# Shaping a minibinder against a DUF4411 family protein

The target is a DUF4411 family protein from Negativicutes, or possibly one domain of it: MHYLLDSNTFINPKNEYYAFDIAPGFWSQLEEKMIAGHCKLIDAIEEEITKGNDDLKDWVKNIEKRTPQDFIFRAKEDAKVVEYYRQIAELVYRDTQFKPENKETFLSGADPWIIAAAKAWGDTVVTFEKMPPSNTMKVKIPDICKRMGVSYINLFEMMRKTGMVLKN

The starting binder has 82 residues: SKKEKLKRALSLMIIMLIIALIRVARRAEKNGGGDPKKDEEMFEFLQELISLLKDVVNNPTKEKIEKLFKAIKEFVDKFAKQ

The site is almost entirely helical and runs from target Lys76 to Trp113. It mixes nonpolar surfaces, including Val82, Tyr85, Tyr93 and Pro100, with charged residues such as Arg86, Glu90 and Glu104. The binder lays its first helix along this site, from Arg8 near target Lys76 to Glu29 at target Pro100.

All the structures and binding outcomes here come from prediction, and none from measurement. In each round, a script makes replacements in the incumbent, the best binder so far, and the variant is compared with it.

## Round 1: Arg26Tyr

Q: What happens when an aromatic ring replaces an arginine in the binder's first helix?

A: Arg26Tyr is predicted to impair binding severely. Arg26 lies against target Pro100 and Glu101 and forms a salt bridge with Glu104. The variant cannot be placed on the target with confidence, so its contacts are unknown. Losing a positive charge beside these glutamates is a plausible cause. The starting design stays.

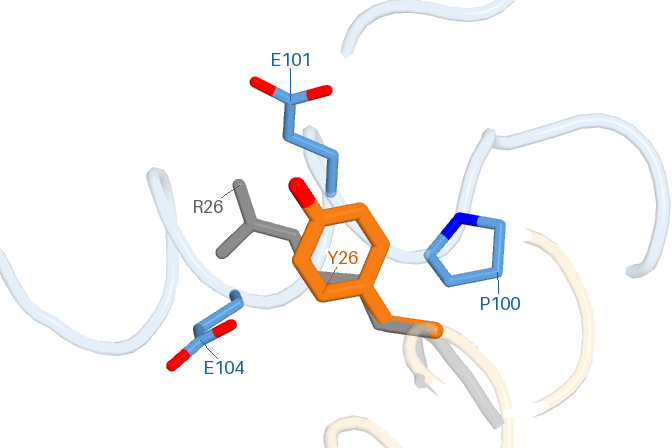
Arg26Tyr near target Pro100, Glu101 and Glu104, with the old side chain in gray, the new one in orange and target residues in blue. These views use one predicted model apiece and draw its polar contacts as dashes; some don't hold up in repeat predictions, and the text doesn't count them.

## Round 2: Leu21Ile and Ile22Met

Q: How does the binder fare with different hydrophobic shapes at two adjacent positions?

A: With Leu21Ile and Ile22Met, predicted binding is greatly reduced. Both original residues touch target Tyr93, and Ile22 also reaches Pro100, Lys103 and Glu104. No reliable bound structure emerges for the variant. Shape may matter here as well as hydrophobicity, though neither replacement can be singled out. Both are dropped.

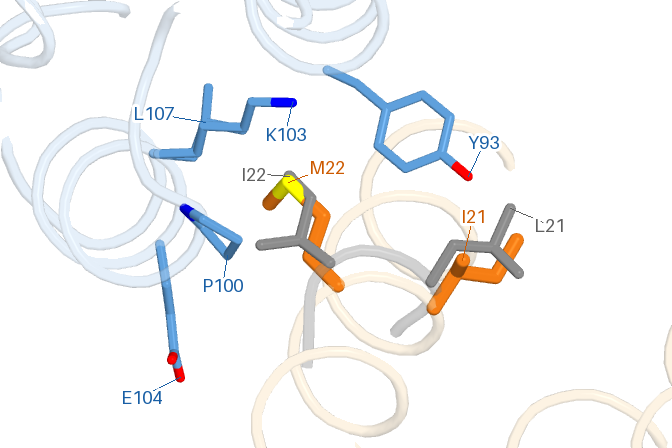
Leu21Ile and Ile22Met with target Tyr93, Pro100, Lys103, Glu104 and Leu107.

## Round 3: Arg8Trp

Q: What does tryptophan do near the start of the first helix?

A: Arg8Trp scores below the incumbent. Like arginine, tryptophan hydrogen-bonds to the backbone of target Lys76 and touches Ala79 and Val82. However, it loses Glu77, and farther along, binder Ile22 loses target Pro100. A flexible, positive side chain may suit this acidic corner better than a rigid ring. Arg8 stays.

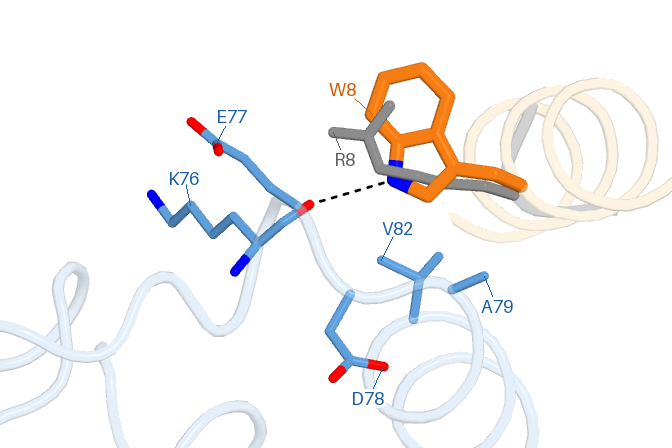
Arg8Trp beside target Lys76, Glu77, Asp78, Ala79 and Val82.

## Round 4: Ser11Asp and Val57Ser

Q: What comes of an acid in the first helix and a serine in the second?

A: Together, Ser11Asp and Val57Ser are predicted to improve binding. Ser11 touches target Val82 and Arg86 and hydrogen-bonds to Glu83. Asp11 keeps the first two contacts and trades the hydrogen bond for a salt bridge with Arg86. Position 57 has no lasting contact with the target in either form.

Binder Lys54 also gains a salt bridge with target Glu90, although it now sits near the like-charged Arg94, as binder Lys7 does near Arg86. The new charge pairs could explain the gain, but the two replacements are not tested separately. Both enter the new incumbent.

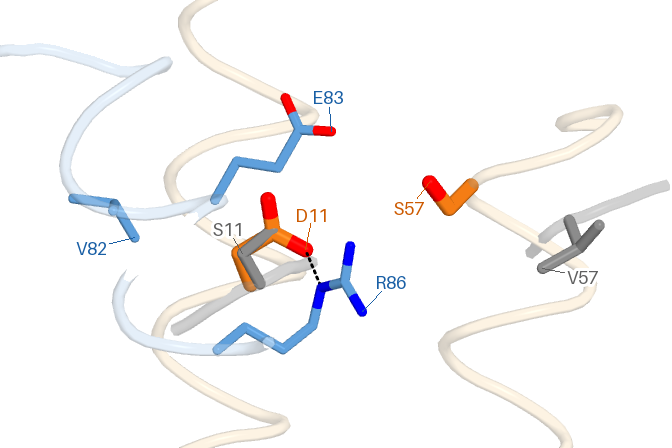
Ser11Asp and Val57Ser, shown with target Val82, Glu83 and Arg86.

## Round 5: Ile22Leu and Arg23Lys

Q: How do two conservative swaps fare side by side?

A: Ile22Leu with Arg23Lys is predicted to be deleterious. Leu22 touches the same target residues as isoleucine. Lys23 still meets target Glu104 but lacks arginine's salt bridge to it. Elsewhere, binder Arg26 loses target Pro100, while binder Lys54 settles against Glu90. Either the missing bridge or the altered branching at 22 could be responsible, and neither replacement is kept.

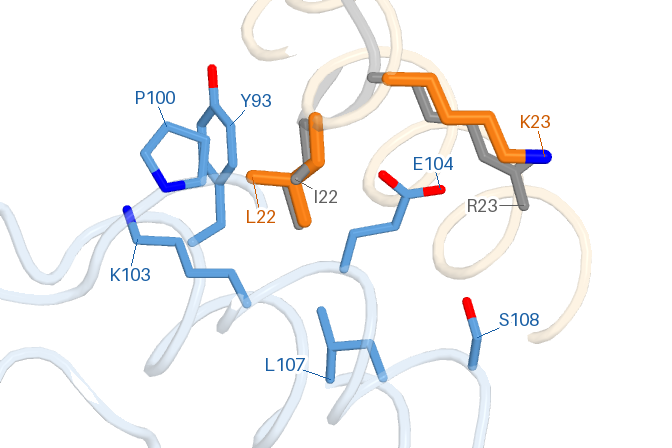
Ile22Leu and Arg23Lys among target Tyr93, Pro100, Lys103, Glu104, Leu107 and Ser108.

## Round 6: Arg23Pro

Q: What is the effect of proline at binder position 23?

A: Predicted binding is reduced by Arg23Pro. The salt bridge to target Glu104 disappears, and proline only grazes that residue. Binder Arg26 exchanges its close packing with Glu101 for a salt bridge to it, and binder Asp11 loses target Val82. Proline also lacks the backbone NH that a helix uses for hydrogen bonding, so distortion may add to the cost of the lost charge. Arg23 remains.

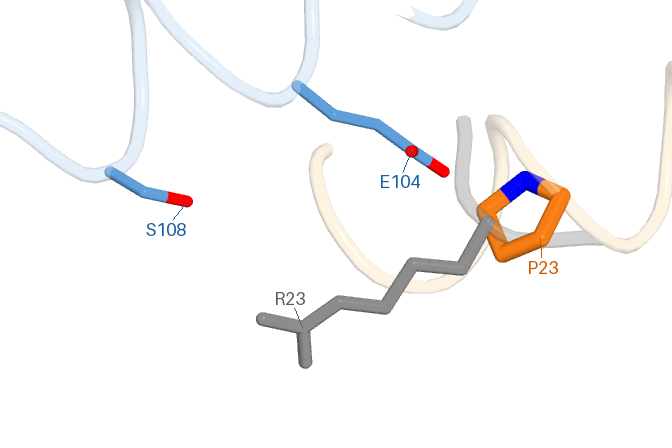
Arg23Pro opposite target Glu104 and Ser108.

## Round 7: Lys7Ala

Q: What follows from trimming binder Lys7 to alanine?

A: Lys7Ala leaves predicted binding essentially unchanged. Lysine rests against target Glu83 but also brings positive charge close to Arg86. Alanine makes no consistent contact. A useful contact and a repulsion may cancel, or both may be minor. The incumbent keeps Lys7.

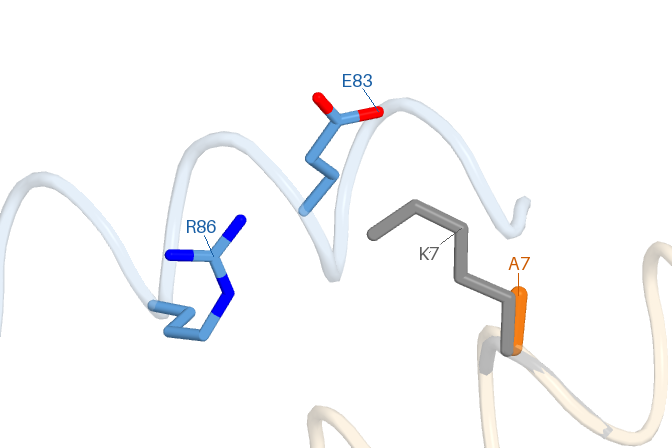
Lys7Ala near target Glu83 and Arg86.

## Round 8: Ile14Val

Q: What happens when binder position 14 is shortened by a carbon?

A: Ile14Val is predicted to impair binding. Valine still touches target Arg86, but binder Lys54 loses both its salt bridge with Glu90 and its proximity to Arg94. The larger isoleucine may help position the second helix, although that link is only an inference. Ile14 is retained.

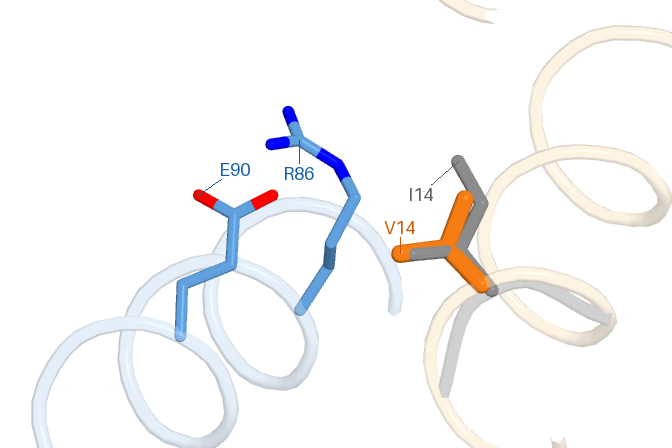
Ile14Val with target Arg86 and Glu90.

## Round 9: Phe43Arg

Q: How does a charge fare in place of a ring on the binder's second helix?

A: Phe43Arg is predicted to be beneficial. Phenylalanine only brushes target Tyr93, and arginine has no steady partner on the target. Binder Ala25 regains a contact with target Pro100 that it has in the starting design. The effect may be indirect, through the seating of the helices, but the contacts do not settle it. Arg43 joins Asp11 and Ser57 in the incumbent.

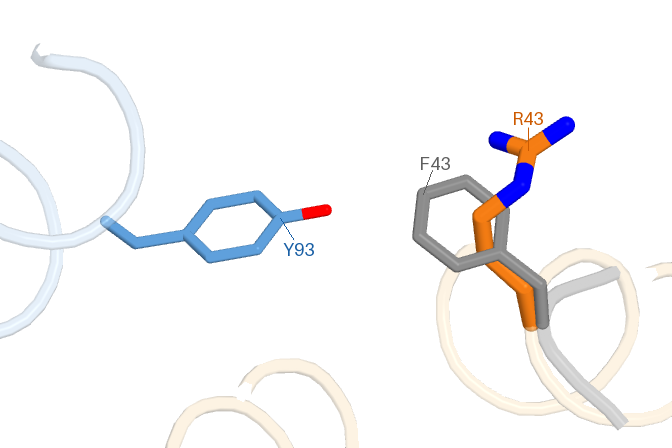
Phe43Arg, shown with target Tyr93.

## Round 10: Arg8Lys

Q: What does lysine do in place of binder Arg8?

A: Arg8Lys is predicted to be about neutral. Lysine keeps the contacts with target Glu77, Ala79 and Val82, while the backbone hydrogen bond moves from Lys76 to Glu77. Set beside the tryptophan result, this suggests that either long, positive side chain can serve here. With no clear gain, Arg8 stays.

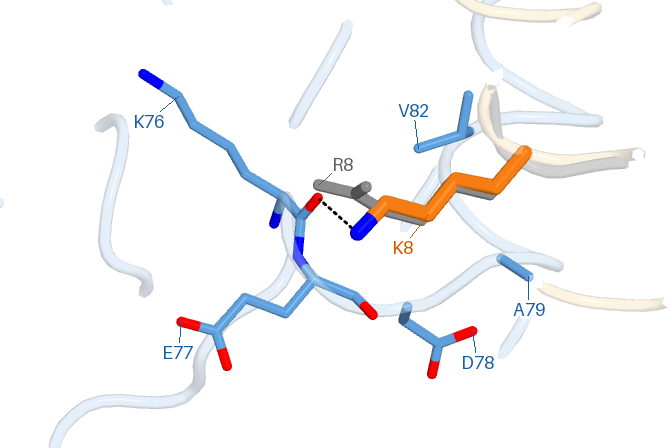
Arg8Lys beside target Lys76, Glu77, Asp78, Ala79 and Val82.

## Round 11: Ile22Tyr and Glu29Ile

Q: What comes of a ring at binder position 22 and a hydrophobic residue at 29?

A: The variant with Ile22Tyr and Glu29Ile scores far below the incumbent. Tyr22 keeps target Tyr93 and Pro100 but loses Lys103 and Glu104, and Ile29 lacks glutamate's contact with Pro100. Binder Ile18 also loses target Ala89 and Glu90, and binder Asp11 no longer lies snugly against Arg86.

Binder Arg23 gains a hydrogen bond to target Ser108, and binder Ile50 now touches Glu90. Such widespread changes suggest a shifted helix, perhaps pushed by the bulky ring, though either replacement could contribute. Both are discarded.

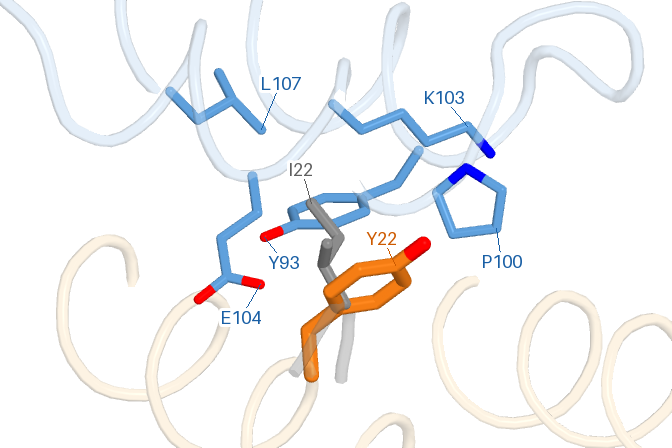
Ile22Tyr among target Tyr93, Pro100, Lys103, Glu104 and Leu107.

## Round 12: Ile15Val and Ile22Leu

Q: How does the binder respond when two isoleucines become valine and leucine?

A: Ile15Val with Ile22Leu reduces predicted binding. Val15 keeps target Tyr85 and Arg86 and adds Ala89, while Leu22 keeps all of isoleucine's partners. Binder Leu12 even gains target Tyr85 and Trp113. The contacts do not explain the decline, and the incumbent stands.

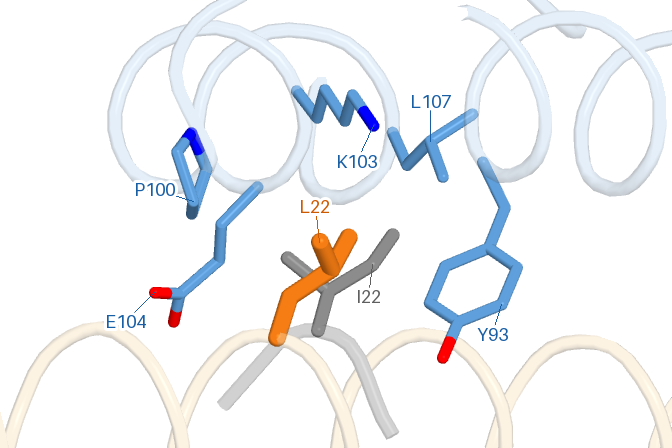
Ile22Leu with target Tyr93, Pro100, Lys103, Glu104 and Leu107.

## Round 13: Ile15Val

Q: What does the valine at binder position 15 do alone?

A: With Ile15Val, predicted binding is about unchanged. Val15 again adds target Ala89, and binder Leu12 again reaches Tyr85 and Trp113, so extra contacts need not bring a benefit. This points to Ile22Leu as the cost in round 12, perhaps because isoleucine's branching fits that spot better. Ile15 is kept.

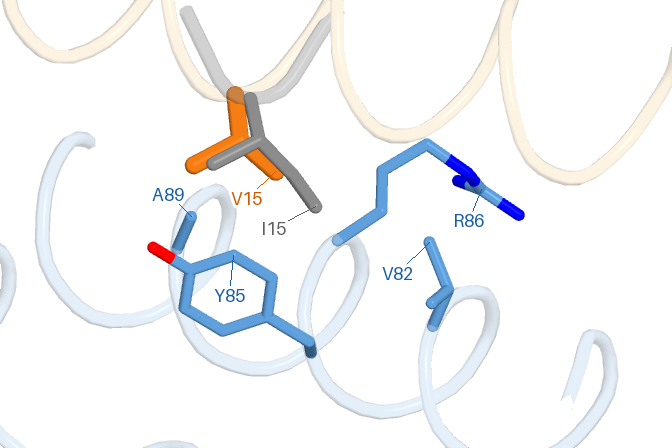
Ile15Val near target Val82, Tyr85, Arg86 and Ala89.

## Round 14: Ile15Val and Leu21Tyr

Q: What happens when that valine is paired with tyrosine at binder position 21?

A: The combination of Ile15Val and Leu21Tyr is predicted to be deleterious. The contacts of binder Val15 and Leu12 repeat those of round 13, and binder Lys54 settles against target Glu90. Tyr21 touches target Tyr93 as leucine does, but binder Ile22 loses that ring. Since valine alone is neutral, tyrosine is the likelier cause. Neither is carried forward.

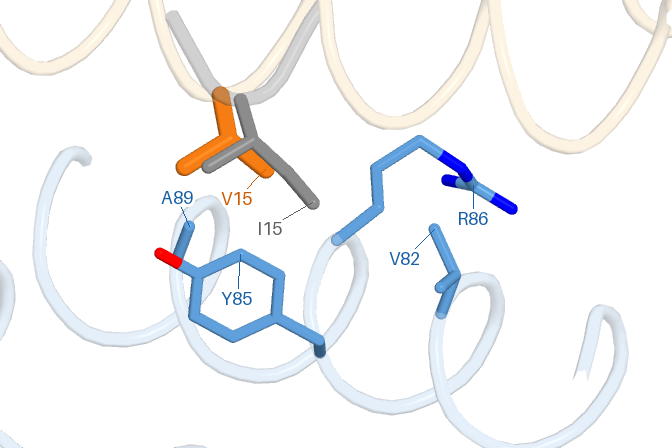
Ile15Val, shown with target Val82, Tyr85, Arg86 and Ala89.

## Round 15: Leu21Tyr and Glu29Ala

Q: How does the same tyrosine fare alongside alanine at binder position 29?

A: Leu21Tyr with Glu29Ala scores below the incumbent. Tyr21 keeps target Tyr93, and binder Lys54 again rests against Glu90. Target Pro100, however, loses contact with both position 29 and binder Ala25. That end of the helix may be less well seated, but the share of each replacement is unclear. Both are dropped.

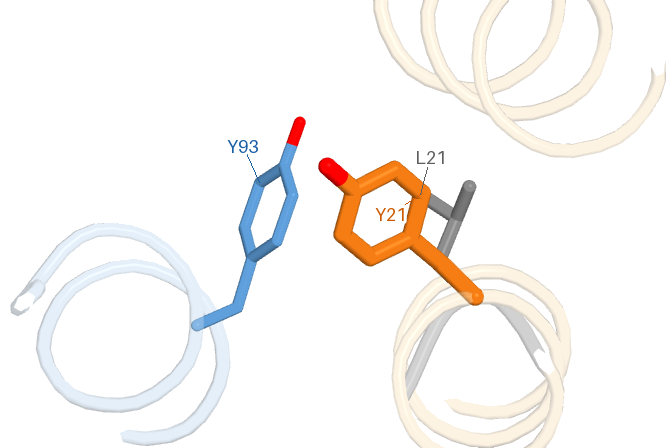
Leu21Tyr beside target Tyr93.

## Round 16: Leu21Ala and Ile22Arg

Q: What follows from a small residue at binder position 21 and a charged one at 22?

A: Leu21Ala and Ile22Arg together are predicted to impair binding drastically. The variant yields no trustworthy complex, so its contacts cannot be read. Alanine removes much of the nonpolar surface facing target Tyr93, and arginine would put a positive charge near target Lys103. Either could be costly, and the incumbent is unchanged.

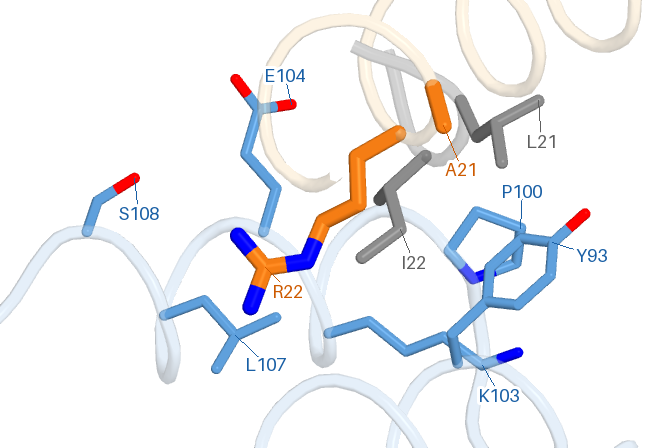
Leu21Ala and Ile22Arg, laid onto the earlier design's pose, with target Tyr93, Pro100, Lys103, Glu104, Leu107 and Ser108.

## Round 17: Leu21Tyr

Q: What does tyrosine at binder position 21 do by itself?

A: Leu21Tyr alone reduces predicted binding. As in round 14, Tyr21 touches target Tyr93, binder Ile22 loses it, and binder Lys54 lies against Glu90. Tyrosine may be too bulky to sit well beside Tyr93, which would fit the decline in every variant that carries it. Leu21 stays.

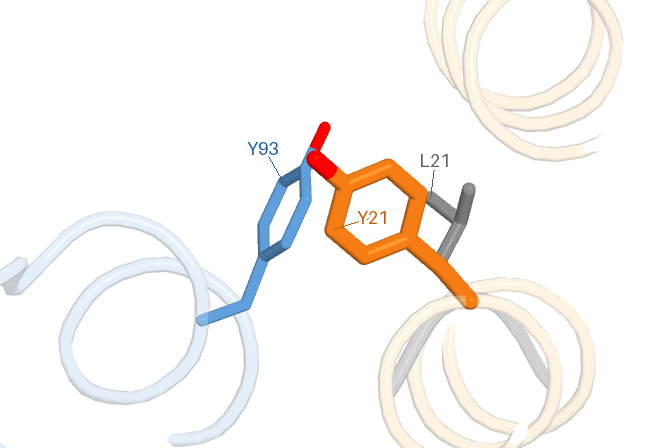
Leu21Tyr next to target Tyr93.

## The final design

The best design is the incumbent from round 9: SKKEKLKRALDLMIIMLIIALIRVARRAEKNGGGDPKKDEEMREFLQELISLLKDVSNNPTKEKIEKLFKAIKEFVDKFAKQ

It carries Ser11Asp, Phe43Arg and Val57Ser. Its predicted binding is greatly improved over the start, and its interface is modelled with confidence.

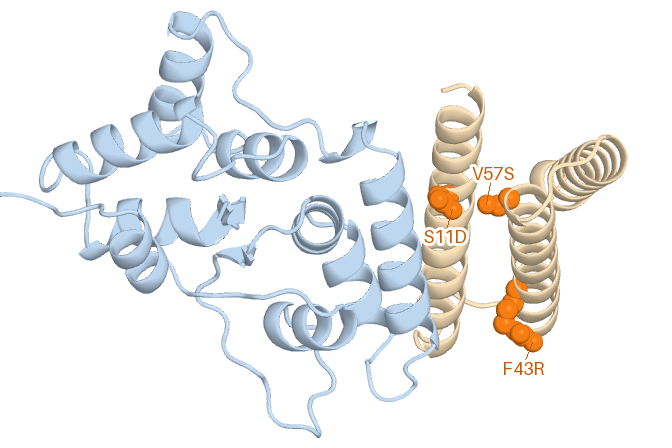
The final complex, with the target in pale blue, the binder in pale orange and the side chains that differ from the start as orange spheres.

## What this target wants

The predictions favor a helix with an aliphatic face and charged partners along it. Binder Leu12, Ile14, Ile15, Ile18 and Ile19 cover the target from Val82 to Tyr93 and reach Leu107. Valine is tolerated at 15 but costly at 14. Leu21 and Ile22, at target Tyr93 and Pro100, look especially sensitive to shape: every variant that alters either scores lower, though most carry a second replacement.

Among the charges, the predictions favor arginine at binder positions 23 and 26 facing target Glu104, and arginine or lysine at 8 near target Glu77. The best design also pairs binder Asp11 with target Arg86 and binder Lys54 with Glu90, though neither bridge is tested alone. Binder Lys7 appears dispensable, and arginine is preferred to phenylalanine at 43 for reasons that remain unclear.

The computed results argue against tryptophan at binder position 8, tyrosine at 21 or 26, and proline at 23. They also advise against swapping Ile22, even for a residue as similar as leucine.